Ranking nanobody variants against a Microbacteriaceae N-acetyltransferase

A phenylalanine, lying on a strand with leucines and a histidine nearby, marks the site that a 119-residue nanobody is designed to cover on this N-acetyltransferase from Microbacteriaceae. The site also takes in a proline and several glutamates. Every structure and outcome here is a computed prediction, untested by experiment.

Target sequence: MRKQEPVADDADQTTSVTRNDDESRYEIWVGGTLAGFVAFRQKPGRLSFTHTLIEPEFEGLGLGSVLVRSALDDVVASGDTIVPYCTFVQSWLKRHPEFEGTVDWKPVQQ

Starting nanobody: QVQLQESGGGLVQAGGSLRLSCAASGYTFSDYTMGWYRQAPGKEREFVAAIVPSGSTLYADSVKGRFTISRDNAKNTVYLQMNSLKPEDTAVYYCAAAEPGQELRGGYWGQGTQVTVSS

Residues are numbered sequentially along each chain, without an antibody numbering scheme. At the start, the binder's CDR2 loop makes most of the contact: Val52, Pro53, Ser56 and Leu58 together cover target Leu34, Phe37, His51, Leu53 and Glu55. From the binder's framework, Tyr37 and Phe47 meet target Pro56, and Asp61 hydrogen bonds to target Thr33.

1. Compared with the starting design, does Ser54 to Thr in the binder's CDR2 improve binding? Yes, predicted binding improves greatly. Serine only grazes target Ala39 and His51, whereas threonine rests against His51 and hydrogen bonds to it. Threonine keeps the hydroxyl and adds a methyl group, which may both fill a small gap and hold the hydroxyl in a useful orientation. This variant becomes the current lead.

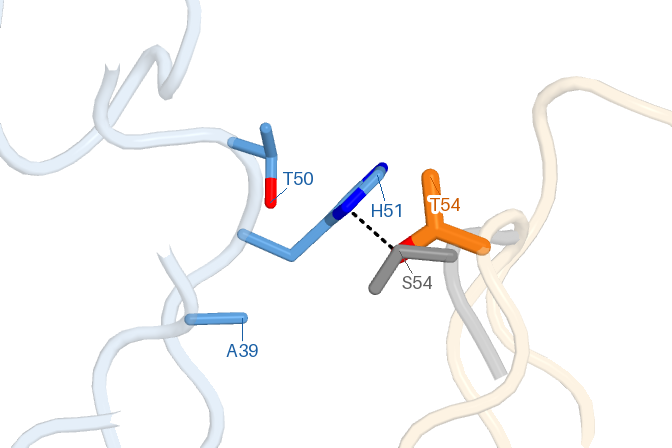
Binder Ser54 to Thr beside target Ala39, Thr50 and His51, with the old side chain in gray, the new one in orange and the target's residues in blue. Each close-up shows one of several predicted models, with close polar atoms joined by dashes; only those that persist from model to model count as bonds in the text.

2. How does a variant with Thr54 to Tyr and Thr57 to Glu, both in CDR2, rank against the current lead? Far below it in predicted binding. In the lead, binder Thr54 bonds to target His51 and binder Thr57 makes a backbone hydrogen bond to target Arg25. The variant cannot be placed reliably on the target, so its contacts are unknown. Either the bulky ring or the new charge could be responsible.

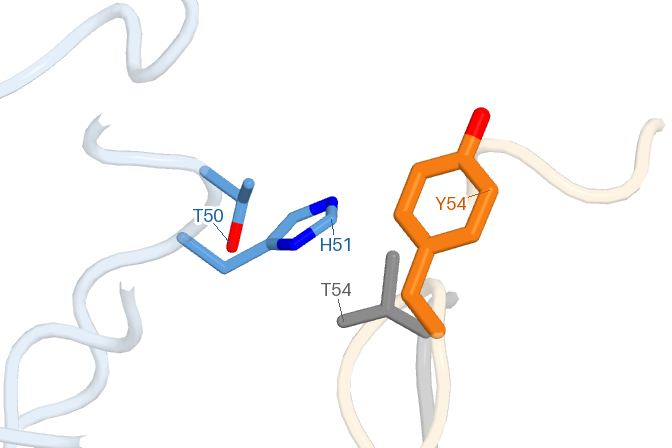
Binder Thr54 to Tyr near target Thr50 and His51, with the variant laid onto the earlier design's pose.

3. Is binder Thr54 to Tyr, on its own, deleterious to binding? Yes, it is predicted to be severely so. Tyrosine lies against target Arg41, Thr50 and His51, but threonine's hydrogen bond to His51 is gone. Touching more surface apparently does not make up for losing a close polar fit. This replacement could suffice to explain trial 2, leaving the effect of Glu57 in the binder unknown.

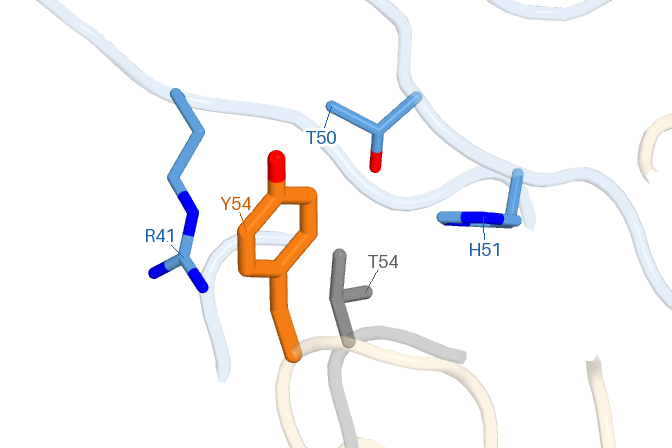
Binder Thr54 to Tyr with target Arg41, Thr50 and His51.

4. Is Thr54 to Val together with Leu58 to Lys, both in CDR2, an improvement over the current lead? No, it is predicted to be a large step backward, and no dependable bound arrangement emerges. Valine has threonine's shape but lacks a hydroxyl to offer target His51. Lysine brings a charge to where leucine covers target Leu34, Phe37, Leu53 and Glu55, a mostly nonpolar patch. The two effects cannot be separated.

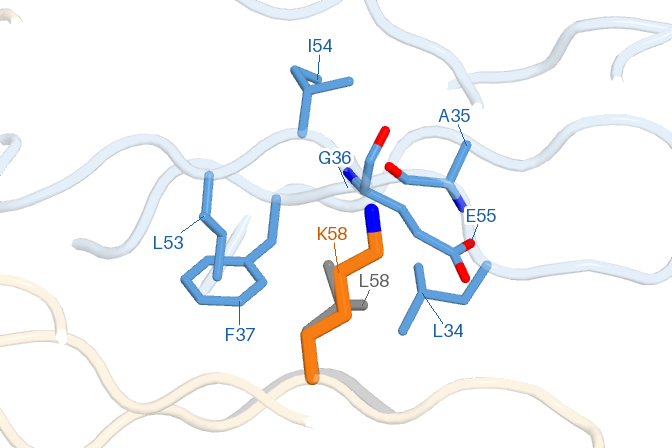
Binder Leu58 to Lys, overlaid on the earlier design's pose, with target residues including Leu34, Phe37, Leu53 and Glu55.

5. Would Arg105 to Tyr, in CDR3, make the binder better? Probably not; the prediction looks far worse. Arginine only brushes target Pro56 and Glu57, yet with tyrosine the binder's placement becomes uncertain. Such light contacts do not explain so large a drop, although losing a positive charge near the target's glutamates may matter.

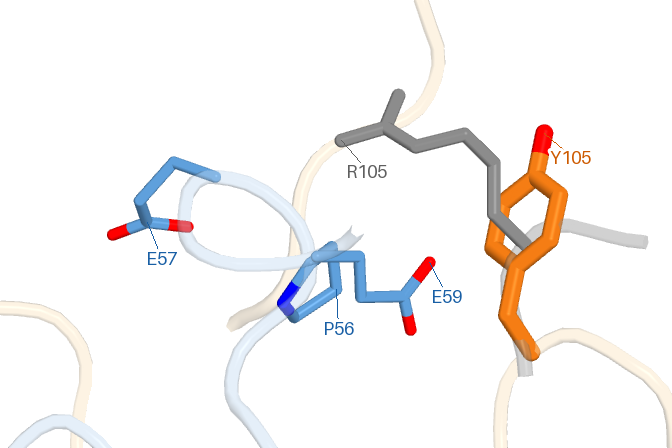
Binder Arg105 to Tyr near target Pro56, Glu57 and Glu59.

6. Does Thr57 to Ser, in CDR2, sacrifice binding strength? No, predicted strength improves. Both residues make the same backbone hydrogen bond to target Arg25, so the local contacts do not account for the gain. Elsewhere, binder Arg105 forms a salt bridge with target Glu59, perhaps because the nanobody settles a little differently without the methyl group. Ser57 joins Thr54 in the current lead.

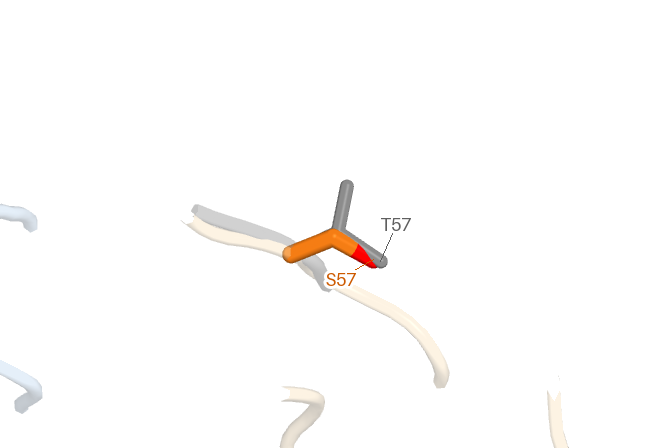
Binder Thr57 to Ser, with no target residue close enough to be drawn.

7. Against the current lead, does binding improve with Thr33 to Leu in CDR1 plus Ser57 to Thr in CDR2? No, predicted binding declines sharply, with no trustworthy pose. Binder Thr33 lies at the edge of contact with target Leu53, where a larger leucine may not fit. The other replacement undoes trial 6 and probably costs something too, but the share of each is unresolved.

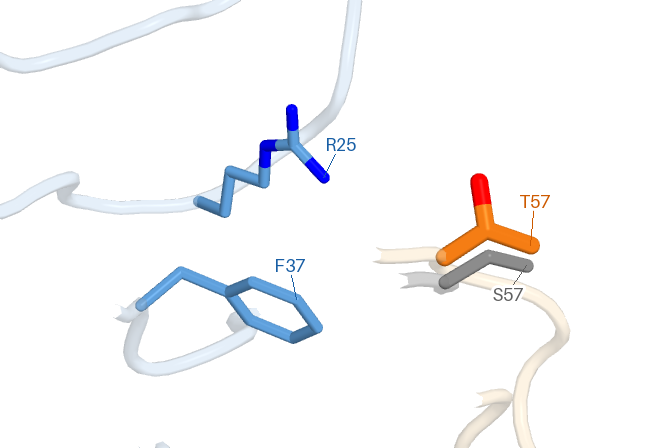
Binder Ser57 to Thr with target Arg25 and Phe37.

8. Where does Leu58 to Asn, in CDR2, rank relative to the current lead? Far below it, by prediction. Leucine spreads across target Leu34, Gly36, Phe37, Leu53 and Glu55, while the asparagine variant finds no convincing position. The side chains are similar in size, which suggests that nonpolar character matters here: an amide buried on this patch would give up water with few hydrogen bonds in return.

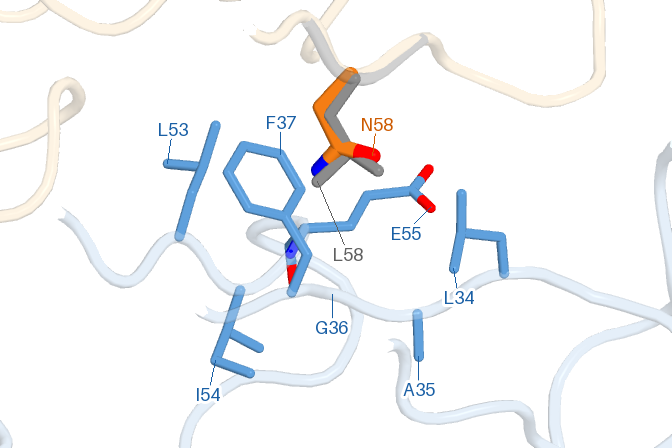
Binder Leu58 to Asn, set on the earlier design's pose, with target residues including Leu34, Gly36, Phe37 and Leu53.

9. Is Pro53 to Ile, in CDR2, harmful to binding? Yes, it is predicted to be harmful. Proline sits against target His51, which isoleucine scarcely reaches. Binder Asp31 now touches that histidine and hydrogen bonds to it, without making up the loss. Proline's ring probably supplies both a compact contact and a restraint on the loop's shape.

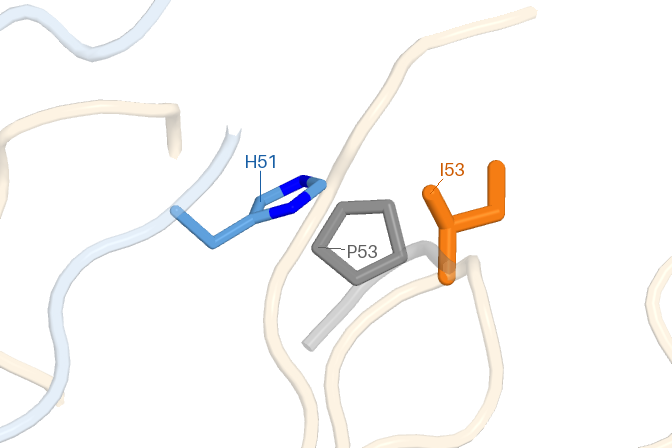
Binder Pro53 to Ile beside target His51.

10. Does Arg105 to Asn, in CDR3, improve on the current lead? No, in the prediction it is a step backward. Arginine's salt bridge to target Glu59 gives way to faint contact with target Pro56 and Glu59. Asparagine is shorter and neutral, so this result, like that for tyrosine, suggests that a long, positive side chain suits this acidic edge.

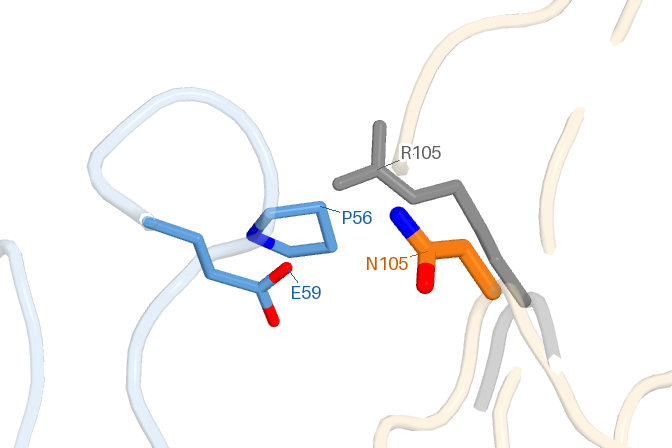
Binder Arg105 to Asn near target Pro56 and Glu59.

11. Would the binder be better with Ala50 to Ile in CDR2? Probably not; its modelled binding looks much worse. Alanine only just reaches target Leu53, which might seem to leave room for a larger nonpolar group. Yet the isoleucine variant has no well-defined bound position. The branched side chain may crowd either the target or its neighbors within the nanobody.

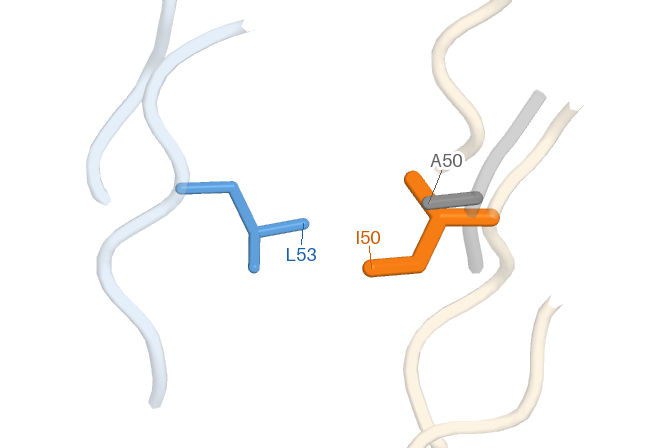
Binder Ala50 to Ile beside target Leu53.

12. Does Pro53 to Tyr, in CDR2, cost binding strength? Yes, a great deal of predicted strength is lost. Proline nestles against target His51, and although tyrosine can in principle stack with histidine, this variant yields no reliable complex. As with isoleucine, a larger side chain on a less restrained backbone seems to suit this spot poorly.

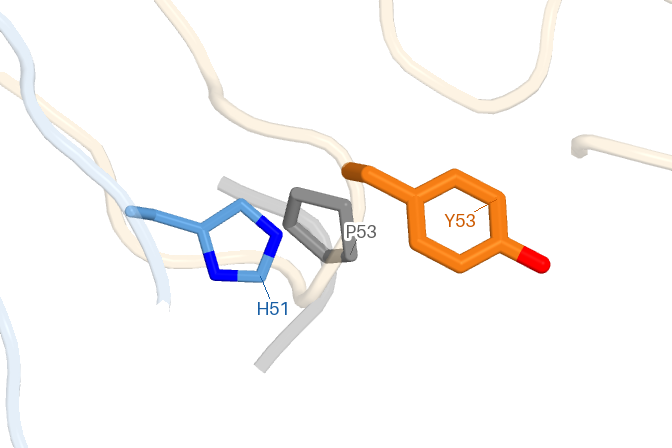
Binder Pro53 to Tyr beside target His51.

13. Compared with the current lead, is binding improved by Pro53 to Gly in CDR2 and Arg105 to Phe in CDR3? No, computed binding falls steeply, and the variant's placement is in doubt. Glycine removes the ring that meets target His51 and probably loosens the loop, while phenylalanine cannot form arginine's salt bridge to target Glu59. Both positions are sensitive in earlier trials, so either or both may contribute.

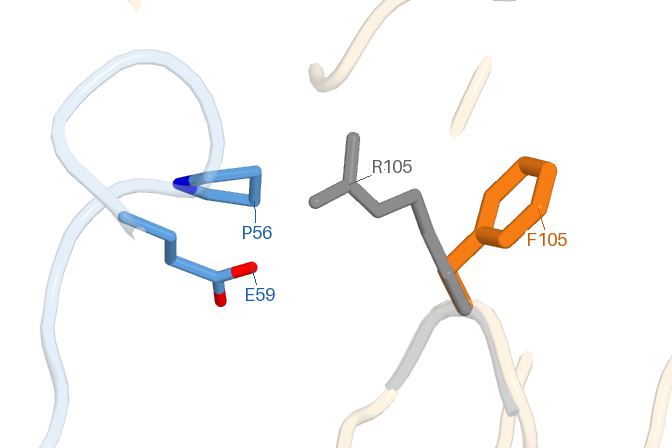
Binder Arg105 to Phe, superimposed on the earlier design's pose, near target Pro56 and Glu59.

14. How should Leu58 to Ala, in CDR2, be ranked against the current lead? Far beneath it in expected binding. Alanine's methyl group is unlikely to span the surface that leucine covers around target Leu34, Gly36 and Phe37, and no credible pose is found. Since alanine is also nonpolar, this position appears to need enough bulk as well as suitable chemistry.

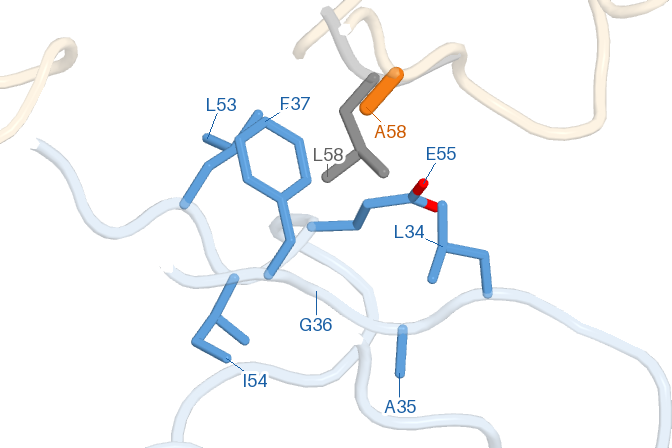
Binder Leu58 to Ala with target residues including Leu34, Gly36, Phe37 and Glu55.

15. Is Tyr59 to Glu in CDR2, combined with Glu103 to Ser in CDR3, deleterious to binding? No; the pair is predicted to be advantageous. Binder Glu103 sits close to the like charge of target Glu59, whereas serine is neutral and only skims that residue. Binder Tyr59 lightly touches target Glu55, and the glutamate replacing it has no steady target contact. Meanwhile, target Leu53 gains packing from binder Ala50 and loses it from binder Leu58. Relief of charge repulsion is a plausible reason for the gain, but neither replacement is tested alone. Both enter the current lead.

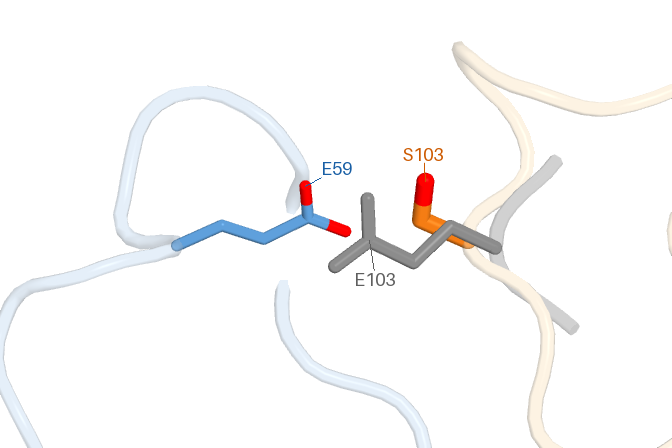
Binder Glu103 to Ser near target Glu59.

16. Is Ala50 to Tyr, in CDR2, an improvement over the current lead? No, it is a major predicted setback. Alanine now fits against target Leu53, and the tyrosine variant cannot be positioned with any assurance. Taken with the isoleucine result, this suggests that the space admits only a small side chain.

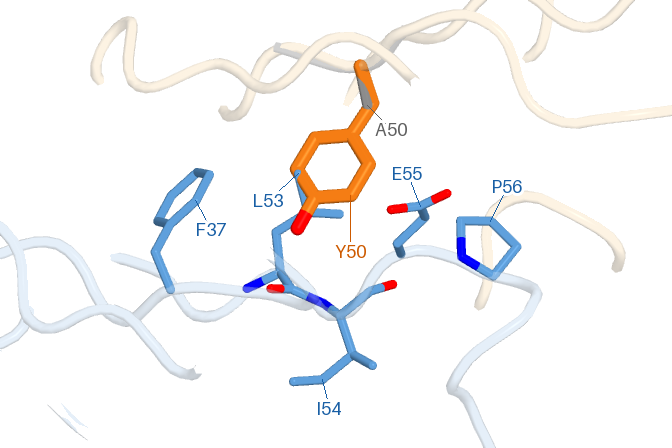
Binder Ala50 to Tyr, laid onto the earlier design's pose, with target Phe37, Leu53, Ile54, Glu55 and Pro56.

17. Would Val52 to Ile, in CDR2, make a better binder? Probably not; it looks worse in the prediction. Both side chains press against target Phe37, His51 and Leu53, so the differences lie elsewhere. Binder Ser56 gains a hydrogen bond to target Arg25, but packing is lost between binder Thr54 and target His51, and between binder Asp61 and target Thr33. The extra carbon may nudge the surfaces out of their close fit.

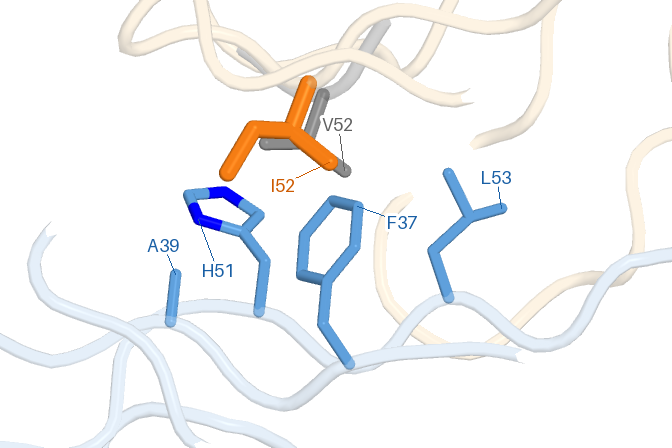
Binder Val52 to Ile with target Phe37, Ala39, His51 and Leu53.

18. Is binding strength sacrificed by Leu58 to Arg in CDR2? Yes, predicted strength drops heavily. Leucine lies over target Leu34, Gly36, Phe37 and Glu55, whereas arginine leaves the binding mode unresolved. Pairing with that glutamate is conceivable, but the cost of burying a long, charged group on the nonpolar patch presumably outweighs it.

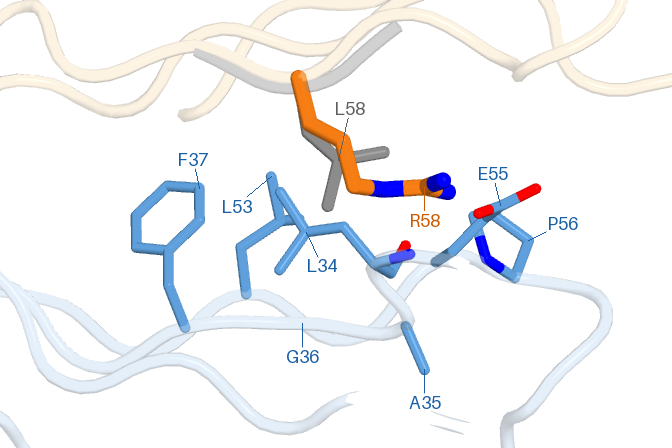
Binder Leu58 to Arg, overlaid on the earlier design's pose, with target residues including Leu34, Phe37, Glu55 and Pro56.

19. Relative to the current lead, does Leu58 to Tyr in CDR2 improve binding? No, modelled binding declines greatly, and no clear pose results. Tyrosine offers ample nonpolar surface, but its flat, rigid ring probably cannot copy leucine's fit over target Leu34, Gly36 and Phe37. Shape seems to count here alongside size and polarity.

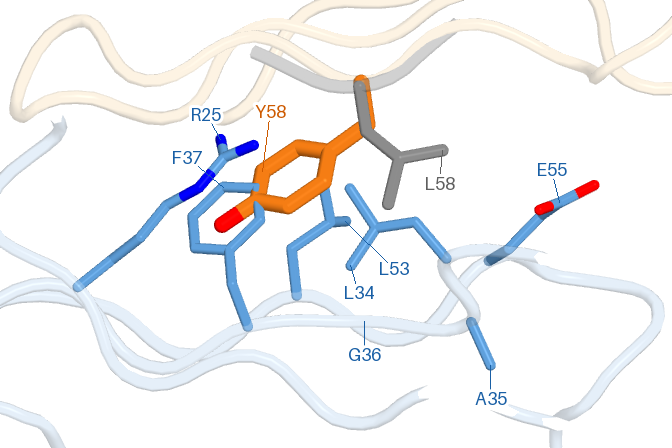
Binder Leu58 to Tyr, set on the earlier design's pose, with target residues including Arg25, Leu34, Gly36 and Phe37.

The best design overall is that of trial 15, carrying Ser54 to Thr, Thr57 to Ser, Tyr59 to Glu and Glu103 to Ser. It ranks far above the start in predicted binding, and its interface is modelled with confidence.

Final nanobody: QVQLQESGGGLVQAGGSLRLSCAASGYTFSDYTMGWYRQAPGKEREFVAAIVPTGSSLEADSVKGRFTISRDNAKNTVYLQMNSLKPEDTAVYYCAAAEPGQSLRGGYWGQGTQVTVSS

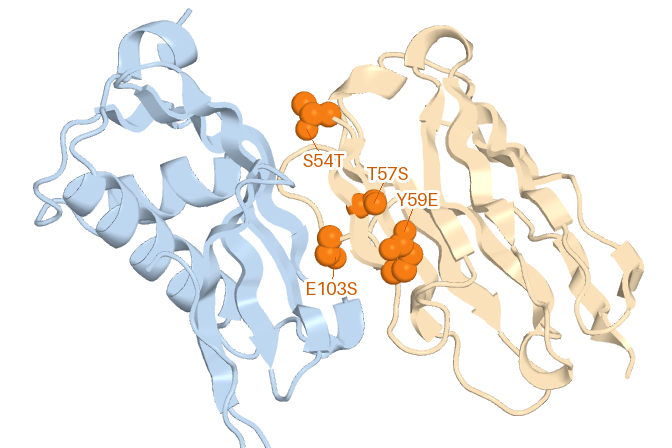
The whole final complex, with the target in pale blue, the binder in pale orange and the side chains that differ from the start as orange spheres.

What does this target want from a binder? The predictions favor a closely fitted CDR2 over the target's strands. Binder Leu58 supplies a medium-sized aliphatic group for target Leu34, Gly36 and Phe37, binder Val52 a compact one for target Phe37, His51 and Leu53, and binder Ala50 a very small one beside that leucine. Target His51 is best served by binder Pro53 and Thr54, although the final model shows the threonine packing there without its earlier hydrogen bond. At binder position 57, which bonds to target Arg25 through the backbone, serine is preferred to threonine.

Around this core, binder Tyr37, Phe47, Ser56 and Asp61 keep their contacts, but no trial tests them. Near the target's glutamates, the predictions favor keeping binder Arg105, which ends up hydrogen bonded to the backbone of target Pro56, and possibly a neutral residue at binder position 103. They argue against extra bulk at binder positions 50, 52 and 53, tyrosine at 54, removal of the positive charge at 105, and trading Leu58 for a smaller, polar, charged or aromatic side chain.